Target, a DUF6036 domain-containing protein from Paenibacillus: MDLINLFDKDDGLAKEDILSRLEMFAKELRQGTTVIVIGAASIILTIDSERKTTNVDIFNTTRVASYLKYDIQIINEDILFLCEDYRNRLILKANFEGILVYTLGLLDVALIKLGRGLDKDIEDIKEILQSGVVSIEQFKFKYKEFRYGYGGSFEILDNNYWAVVGEKFISNDRMF

Starting minibinder: MEESSFNFGGKKGNEDVKELFKKSNIEEGEIKEDGELKYKWKKEIKSEEELEELKKELKKRLFLIYLKYMD

Predicted complex (target, then binder):
Amino acid sequence: MDLINLFDKDDGLAKEDILSRLEMFAKELRQGTTVIVIGAASIILTIDSERKTTNVDIFNTTRVASYLKYDIQIINEDILFLCEDYRNRLILKANFEGILVYTLGLLDVALIKLGRGLDKDIEDIKEILQSGVVSIEQFKFKYKEFRYGYGGSFEILDNNYWAVVGEKFISNDRMF
Amino acid sequence: MEESSFNFGGKKGNEDVKELFKKSNIEEGEIKEDGELKYKWKKEIKSEEELEELKKELKKRLFLIYLKYMD
């Protein structure tokens, strides 16, 4: 596996490739380390998607050495703008000899991708919603909380919301 | 002195982070081989309010760099 960095040049990583890389990576971690997969890899691990990814993005709460030779990128939890209850949506995907590997809930993946909102991000969010794992109503509800803490442009974020939901986000609206 | 540990991973975004350090109030900014960032504020911080504003702004910019390179 270490001899084959060619996988990410031609086709990207499918589910089997992601799990194989995570297993090899886990062998280098201390016992008790928690790994949380985020981004496109979360989608691939959670739903029946033909999506592939060039990297496996993870974050965890325990400091560990990491090795990019597995196409793994480590993102510190403190940088991500996540809803307060994101831990309630983590999904256990693997246990590699005591190393627990979770994915971020697809609601939270969708909210993060909304921040960038490129065509491929919008496609990913729509795939998540079409899968039924996340309802449009859950998405709309948690968008308010995500938006509150979001550090980028609200105008851009709201336009991306509009592209996904089909309706404008209206802040401070009165209940009827 | 404040240190924030986060791993950005790989060469993607590292140059953006270095530019961010240059434009920011950061005296000692380092990207470790495993992607961990360590930094120290350049200027004297006169209040807890100022510190929190600087931290929030740095985290916002780092998150936007992550968004630029995420897959």

All structures and outcomes below are computational predictions, and none was measured at the bench.

## Mutant 1

The binder mutations p.Lys68Asp/p.Tyr69Asp were predicted to diminish binding sharply. Both original residues, in the second helix, had only grazed target Arg116. The mutant could not be placed reliably on the target, and those faint contacts did not explain so large a loss.

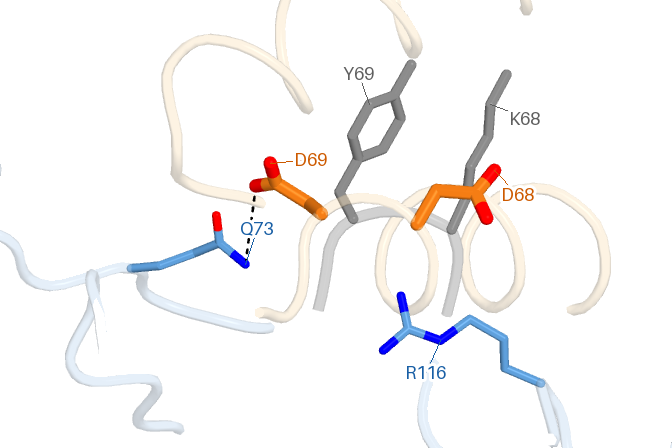
p.Lys68Asp/p.Tyr69Asp near target Gln73 and Arg116, with old side chains gray, new ones orange and target residues blue. Dashes in these pictures mark polar contacts in a single prediction; some don't hold up in repeat predictions, and the text doesn't count them.

## Mutant 2

With p.Leu67Phe/p.Met70Phe, the design was expected to be a weaker binder. Both rings reached target Ile112, and binder Phe70 also met target Ile38, Gly39 and Asp57. However, binder Lys60 and Phe63 lost their respective contacts with target Gly151 and Tyr150, suggesting that the added bulk unsettled the helix.

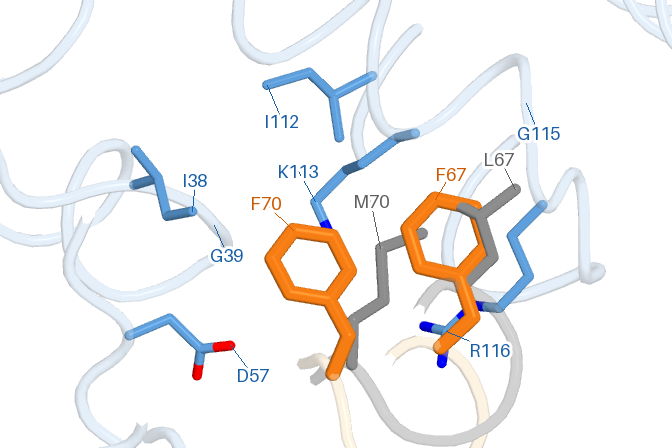
p.Leu67Phe/p.Met70Phe among target Ile38, Asp57, Ile112 and Arg116.

## Mutant 3

A much weaker binder was expected from p.Gly10Ala/p.Lys68Ser. Binder Gly10, in a loop, had brushed target Leu68, as binder Lys68 had target Arg116. No dependable complex emerged, leaving the cause unclear.

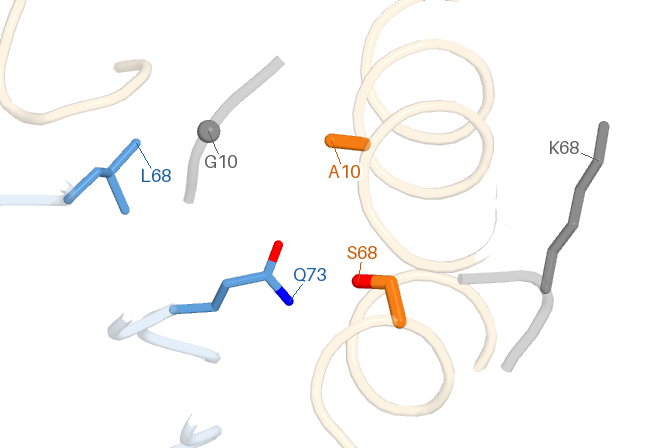
p.Gly10Ala/p.Lys68Ser overlaid on the baseline pose, with target Leu68 and Gln73.

## Mutant 4

The pair p.Lys68Tyr/p.Tyr69Gln was predicted to diminish binding. Neutral replacements beside target Arg116 cost less than the aspartates had, but the binder's placement was again uncertain. Added negative charge was therefore probably not the only problem at these positions.

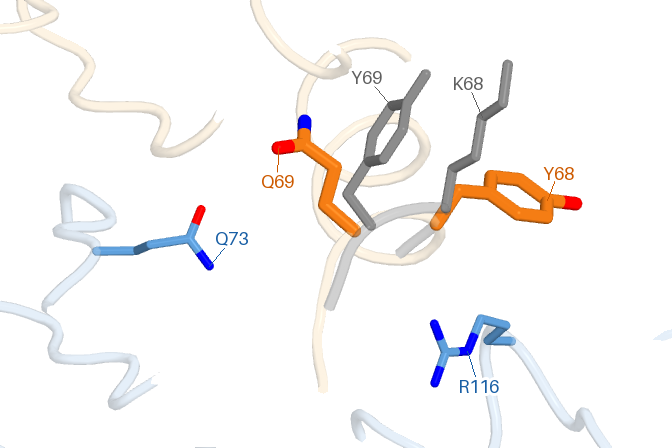
p.Lys68Tyr/p.Tyr69Gln beside target Gln73 and Arg116.

## Mutant 5

Introducing p.Lys59Tyr/p.Leu67Glu was predicted to boost binding, and this mutant became the baseline. In the second helix, Tyr59 rested against target Asp78 and Ile79, which lysine had hardly reached. Binder Glu67 kept leucine's contacts with target Gly115 and Arg116 and added a hydrogen bond to target Tyr150, something a leucine side chain cannot offer. The pose and strand pairing also shifted, so neither mutation could be credited alone.

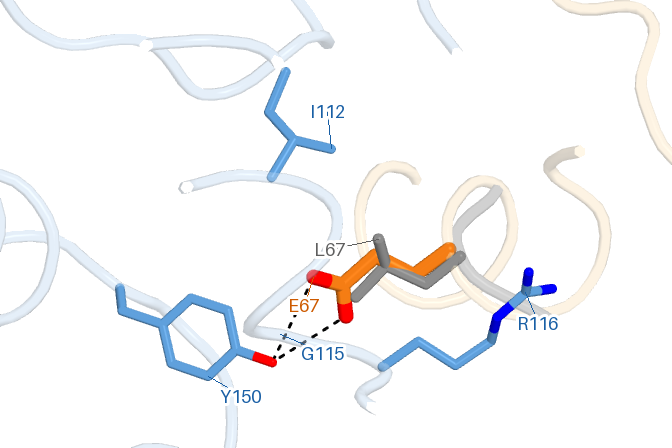
p.Leu67Glu with target Ile112, Gly115, Arg116 and Tyr150.

## Mutant 6

The p.Leu64Ile/p.Lys68Phe mutant was expected to be a far weaker binder than the baseline. Binder Leu64 had lain against target Gly151 and Gly152, while the backbone of binder Lys68 hydrogen-bonded to target Arg116. Branching close to the backbone may have made isoleucine awkward in this helix, but no trustworthy pose was available to check.

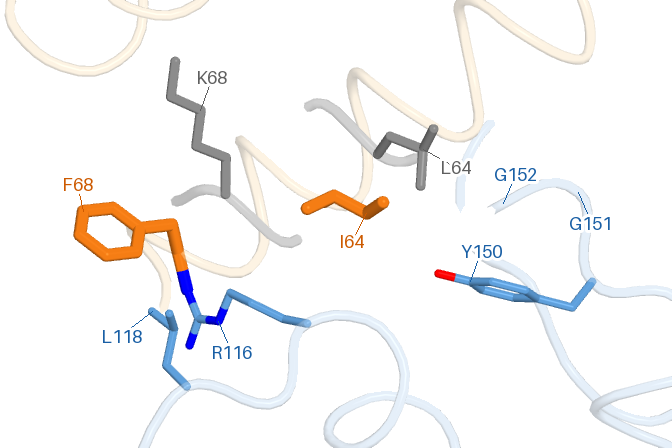
p.Leu64Ile/p.Lys68Phe near target Arg116, Gly151 and Gly152.

## Mutant 7

Together, p.Phe6Ile/p.Phe63Gly were predicted to boost binding, and both were carried forward. Binder Ile6 lost phenylalanine's contacts with target Ile75 and Ile79, and Gly63 gave up packing against target Leu80, Phe81, Ile112 and Tyr150.

The binder shifted, bringing its Phe8 onto target Ile79, its Leu64 onto target Phe81, and its Tyr66 back into a hydrogen bond with target Asp57. Removing the rings may have let their neighbours settle better against this largely hydrophobic surface.

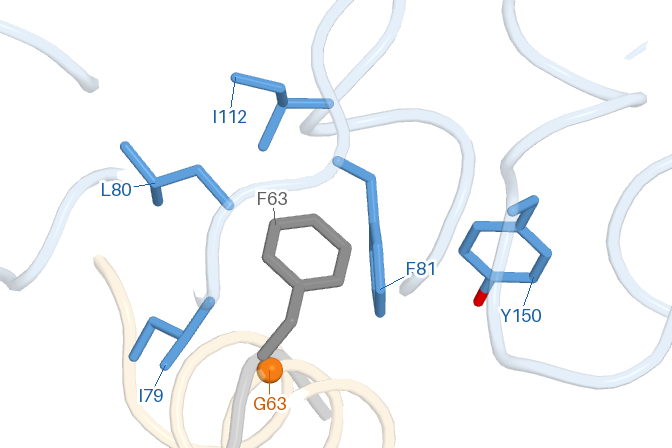
p.Phe63Gly with target Ile79, Leu80, Phe81, Ile112 and Tyr150.

## Mutant 8

Predicted binding was greatly diminished by p.Ser5Asn/p.Tyr66Asn. Binder position 5 had no lasting target contact in either form. Binder Tyr66 had hydrogen-bonded to target Asp57 while lying against Ile75 and Leu80, whereas Asn66 reached only target Ile75 and Ile79. The shorter side chain probably could not span both the hydrophobic patch and the acid.

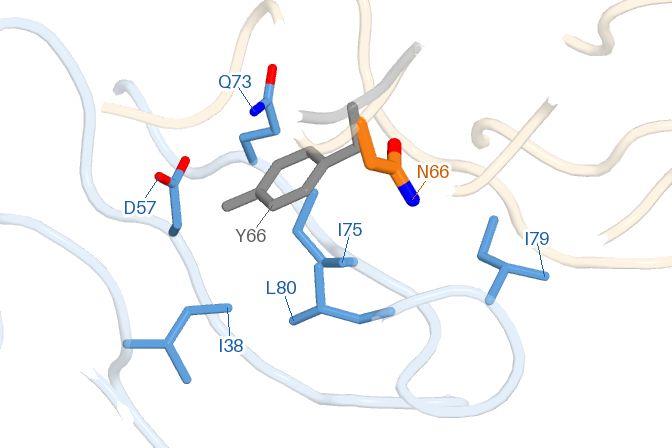
p.Tyr66Asn among target Asp57, Ile75, Ile79 and Leu80.

## Mutant 9

After p.Asn7Thr/p.Lys60Gly, predicted binding was essentially unchanged, and the baseline stood. Thr7, in the binder's first strand, gained contact with target Ile74 and a backbone hydrogen bond with Asn76. Binder Gly60 lost lysine's contact with target Gly151. The gain and loss may have cancelled.

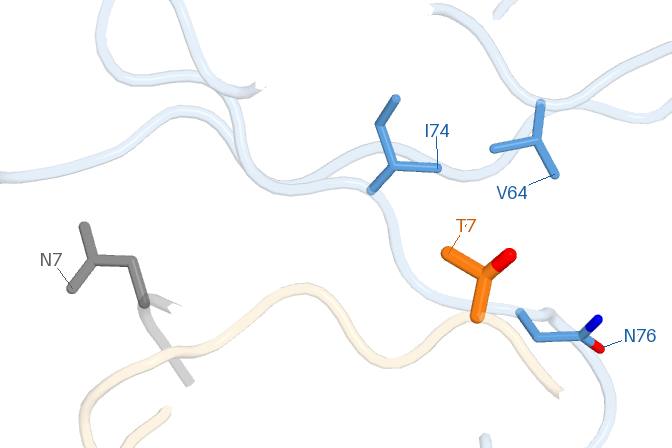
p.Asn7Thr near target Val64, Ile74 and Asn76, with the baseline overlaid on the mutant pose.

## Mutant 10

The combination p.Leu37Ile/p.Asp71Leu was expected to bind about as well as the baseline and was not kept. Ile37, in the binder's third strand, newly touched target Asn76. At the binder's C-terminus, leucine gave up salt bridges to target Arg51 and Lys120, but kept a backbone bond with Ala40 and leaned on Thr54 and Asn55. Those salt bridges seemed dispensable, at least alongside the new packing.

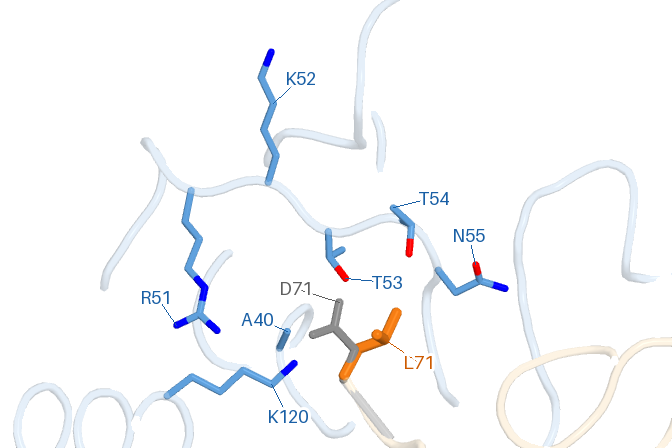
p.Asp71Leu with target Ala40, Arg51, Thr54, Asn55 and Lys120.

## Mutant 11

The single mutation p.Gly10Leu was expected to give a stronger binder and joined the baseline. Where glycine had made no stable contact, leucine lay against target Gln73. Neighbouring binder Lys11 gained a hydrogen bond to target Asn55 and a salt bridge to target Asp71, although the binder's own Asp71 lost its bridge to target Arg51. Leucine plausibly steadied the loop by adding surface and restricting backbone motion.

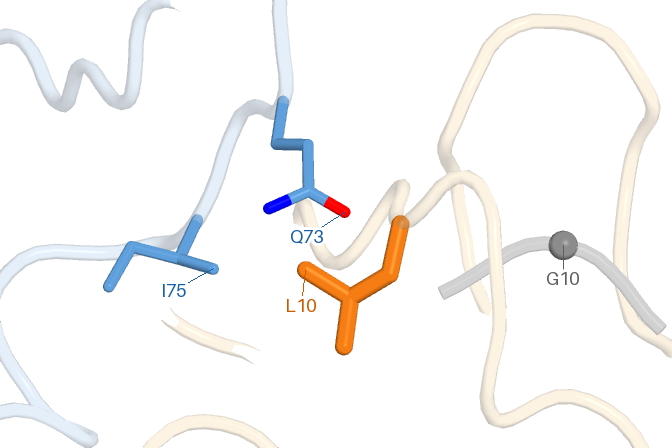
p.Gly10Leu near target Gln73 and Ile75, with the previous binder overlaid on the mutant pose.

## Mutant 12

The mutations p.Asn7Val/p.Glu67Ala were predicted to diminish binding severely, leaving no reliable pose. Binder Asn7 had paired with the backbone of target Asn76, and binder Glu67 had hydrogen-bonded to target Tyr150 and Arg116. Since position 7 had earlier tolerated threonine, losing glutamate seemed the likelier cause, though it was not tested alone.

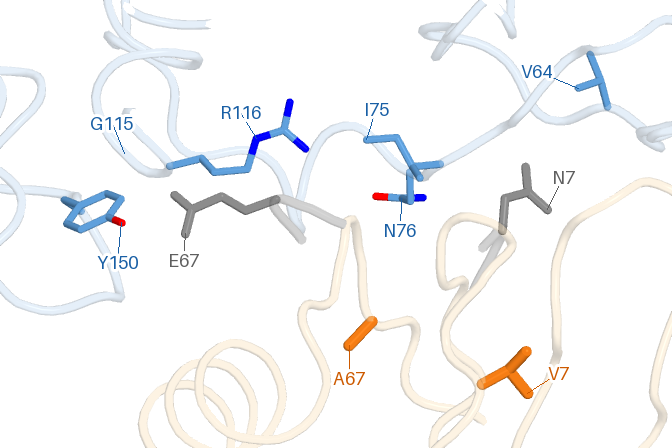
p.Asn7Val/p.Glu67Ala overlaid on the baseline pose, with target Asn76, Arg116 and Tyr150.

## Mutant 13

Repeated on the current baseline, p.Leu64Ile/p.Lys68Phe was again expected to yield a much weaker binder. Binder Leu64 had by then covered target Phe81 as well as Gly151 and Gly152, and binder Lys68 had retained its backbone bond to target Arg116. The mutant's placement was once more unresolved, so the intervening mutations had not made this pair tolerable.

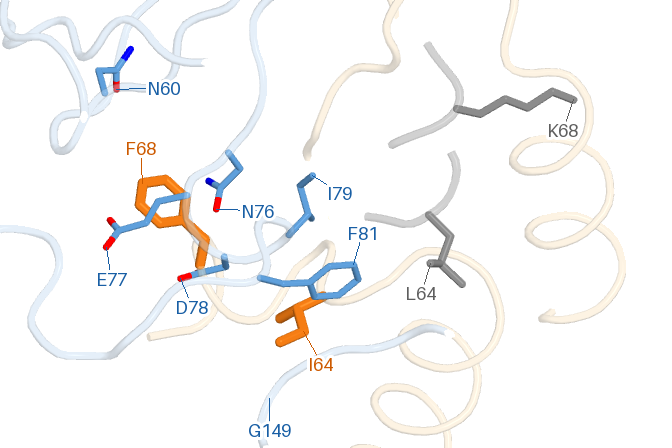
p.Leu64Ile/p.Lys68Phe overlaid on the baseline pose, with target Asp78, Ile79, Phe81 and Gly149.

## Mutant 14

Binding was predicted to diminish with p.Lys60Glu/p.Gly63Ser. Binder Ser63 added a hydrogen bond to the backbone of target Ile79, but Glu60 scarcely reached target Gly151, and binder Leu64 came away from target Phe81 and Gly151. Either the charge reversal or the extra side chain may have disturbed the seating of the helix.

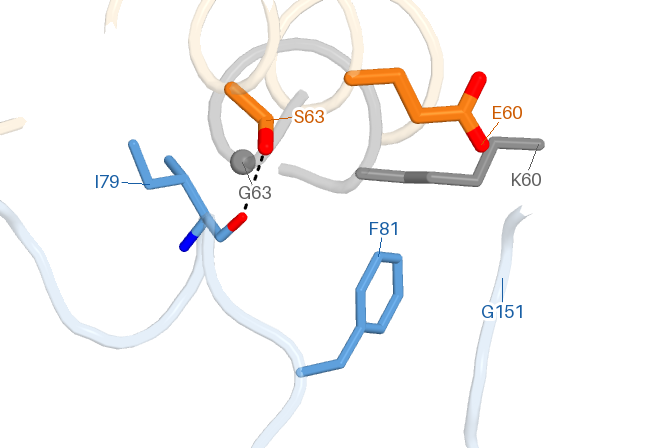
p.Lys60Glu/p.Gly63Ser beside target Ile79, Phe81 and Gly151.

## Mutant 15

On its own, p.Tyr66Leu was expected to make a weaker binder. Leucine kept hydrophobic contact with target Ile75, Ile79 and Leu80 but lost Ile38 and the hydrogen bond to Asp57. Binder Gly9, Leu10 and Lys11 also lost contacts. Alongside the asparagine result, this suggested that the site favored tyrosine's combination of ring and hydroxyl.

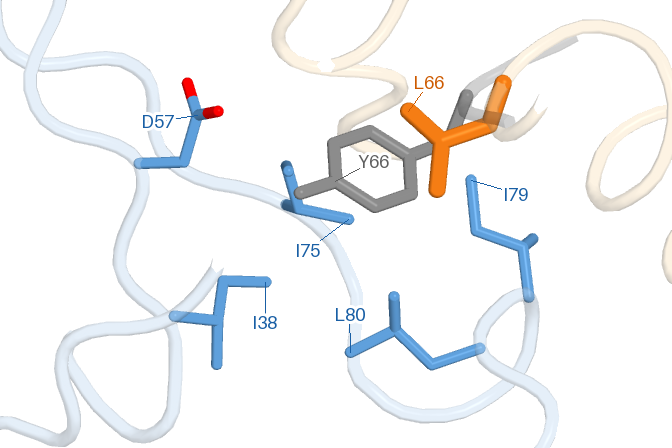
p.Tyr66Leu among target Ile38, Asp57, Ile75, Ile79 and Leu80.

## Mutant 16

The pair p.Gly9Met/p.Tyr69Met was predicted to diminish binding greatly. The backbones of binder Gly9 and Tyr69 had hydrogen-bonded to target Ile74 and Gln73, respectively. A long side chain at position 9 might have crowded the paired strands, but without a credible pose this remained a guess.

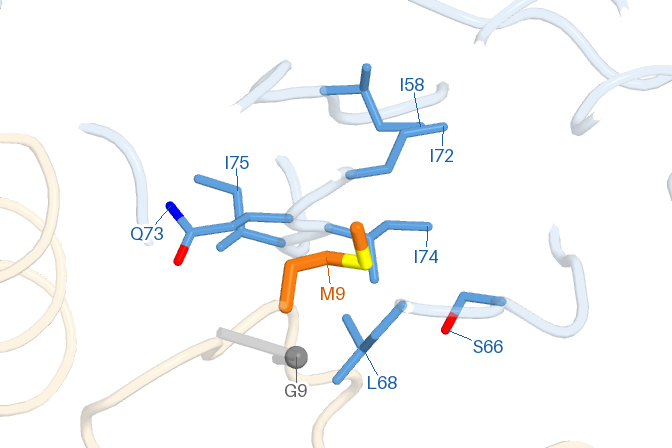
p.Gly9Met overlaid on the baseline pose, with target Ile72, Gln73, Ile74 and Ile75.

## Final design

The best design was mutant 11: MEESSINFGLKKGNEDVKELFKKSNIEEGEIKEDGELKYKWKKEIKSEEELEELKKELYKRLGLIYEKYMD

It carried p.Phe6Ile/p.Gly10Leu/p.Lys59Tyr/p.Phe63Gly/p.Leu67Glu and was expected to be a far stronger binder than the starting design, with a confidently modelled interface.

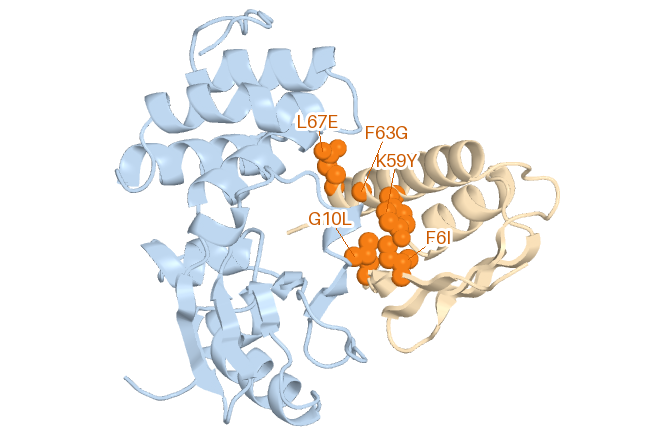
The final complex, with the target pale blue, the binder pale orange and side chains that differ from the start as orange spheres.

The predictions favored a first strand that paired through binder Asn7 and Gly9 with the backbones of target Asn76 and Ile74, while aromatic Phe8 covered target Ile75 and Ile79. In the following loop, they favored leucine at 10 against target Gln73, with positively charged Lys11 reaching target Asn55 and Asp71.

Along the binder's second helix, the preferred arrangement had Tyr59 over target Asp78 and Ile79, glycine at 63, and Leu64 against target Phe81, Gly151 and Gly152. Binder Tyr66 linked the hydrophobic patch to target Asp57, and Glu67 offered a hydrogen-bond acceptor to target Tyr150. Beyond the helix, binder Met70 lay along target Lys113 and Arg116, while position 71 tolerated either aspartate or leucine.

The predictions argued against shortening binder Tyr66 or Glu67, or placing phenylalanines at both 67 and 70. Every mutant that altered binder Gly9, Leu64, Lys68 or Tyr69 also fared worse, though always with two mutations at once, so the individual importance of those residues remained uncertain.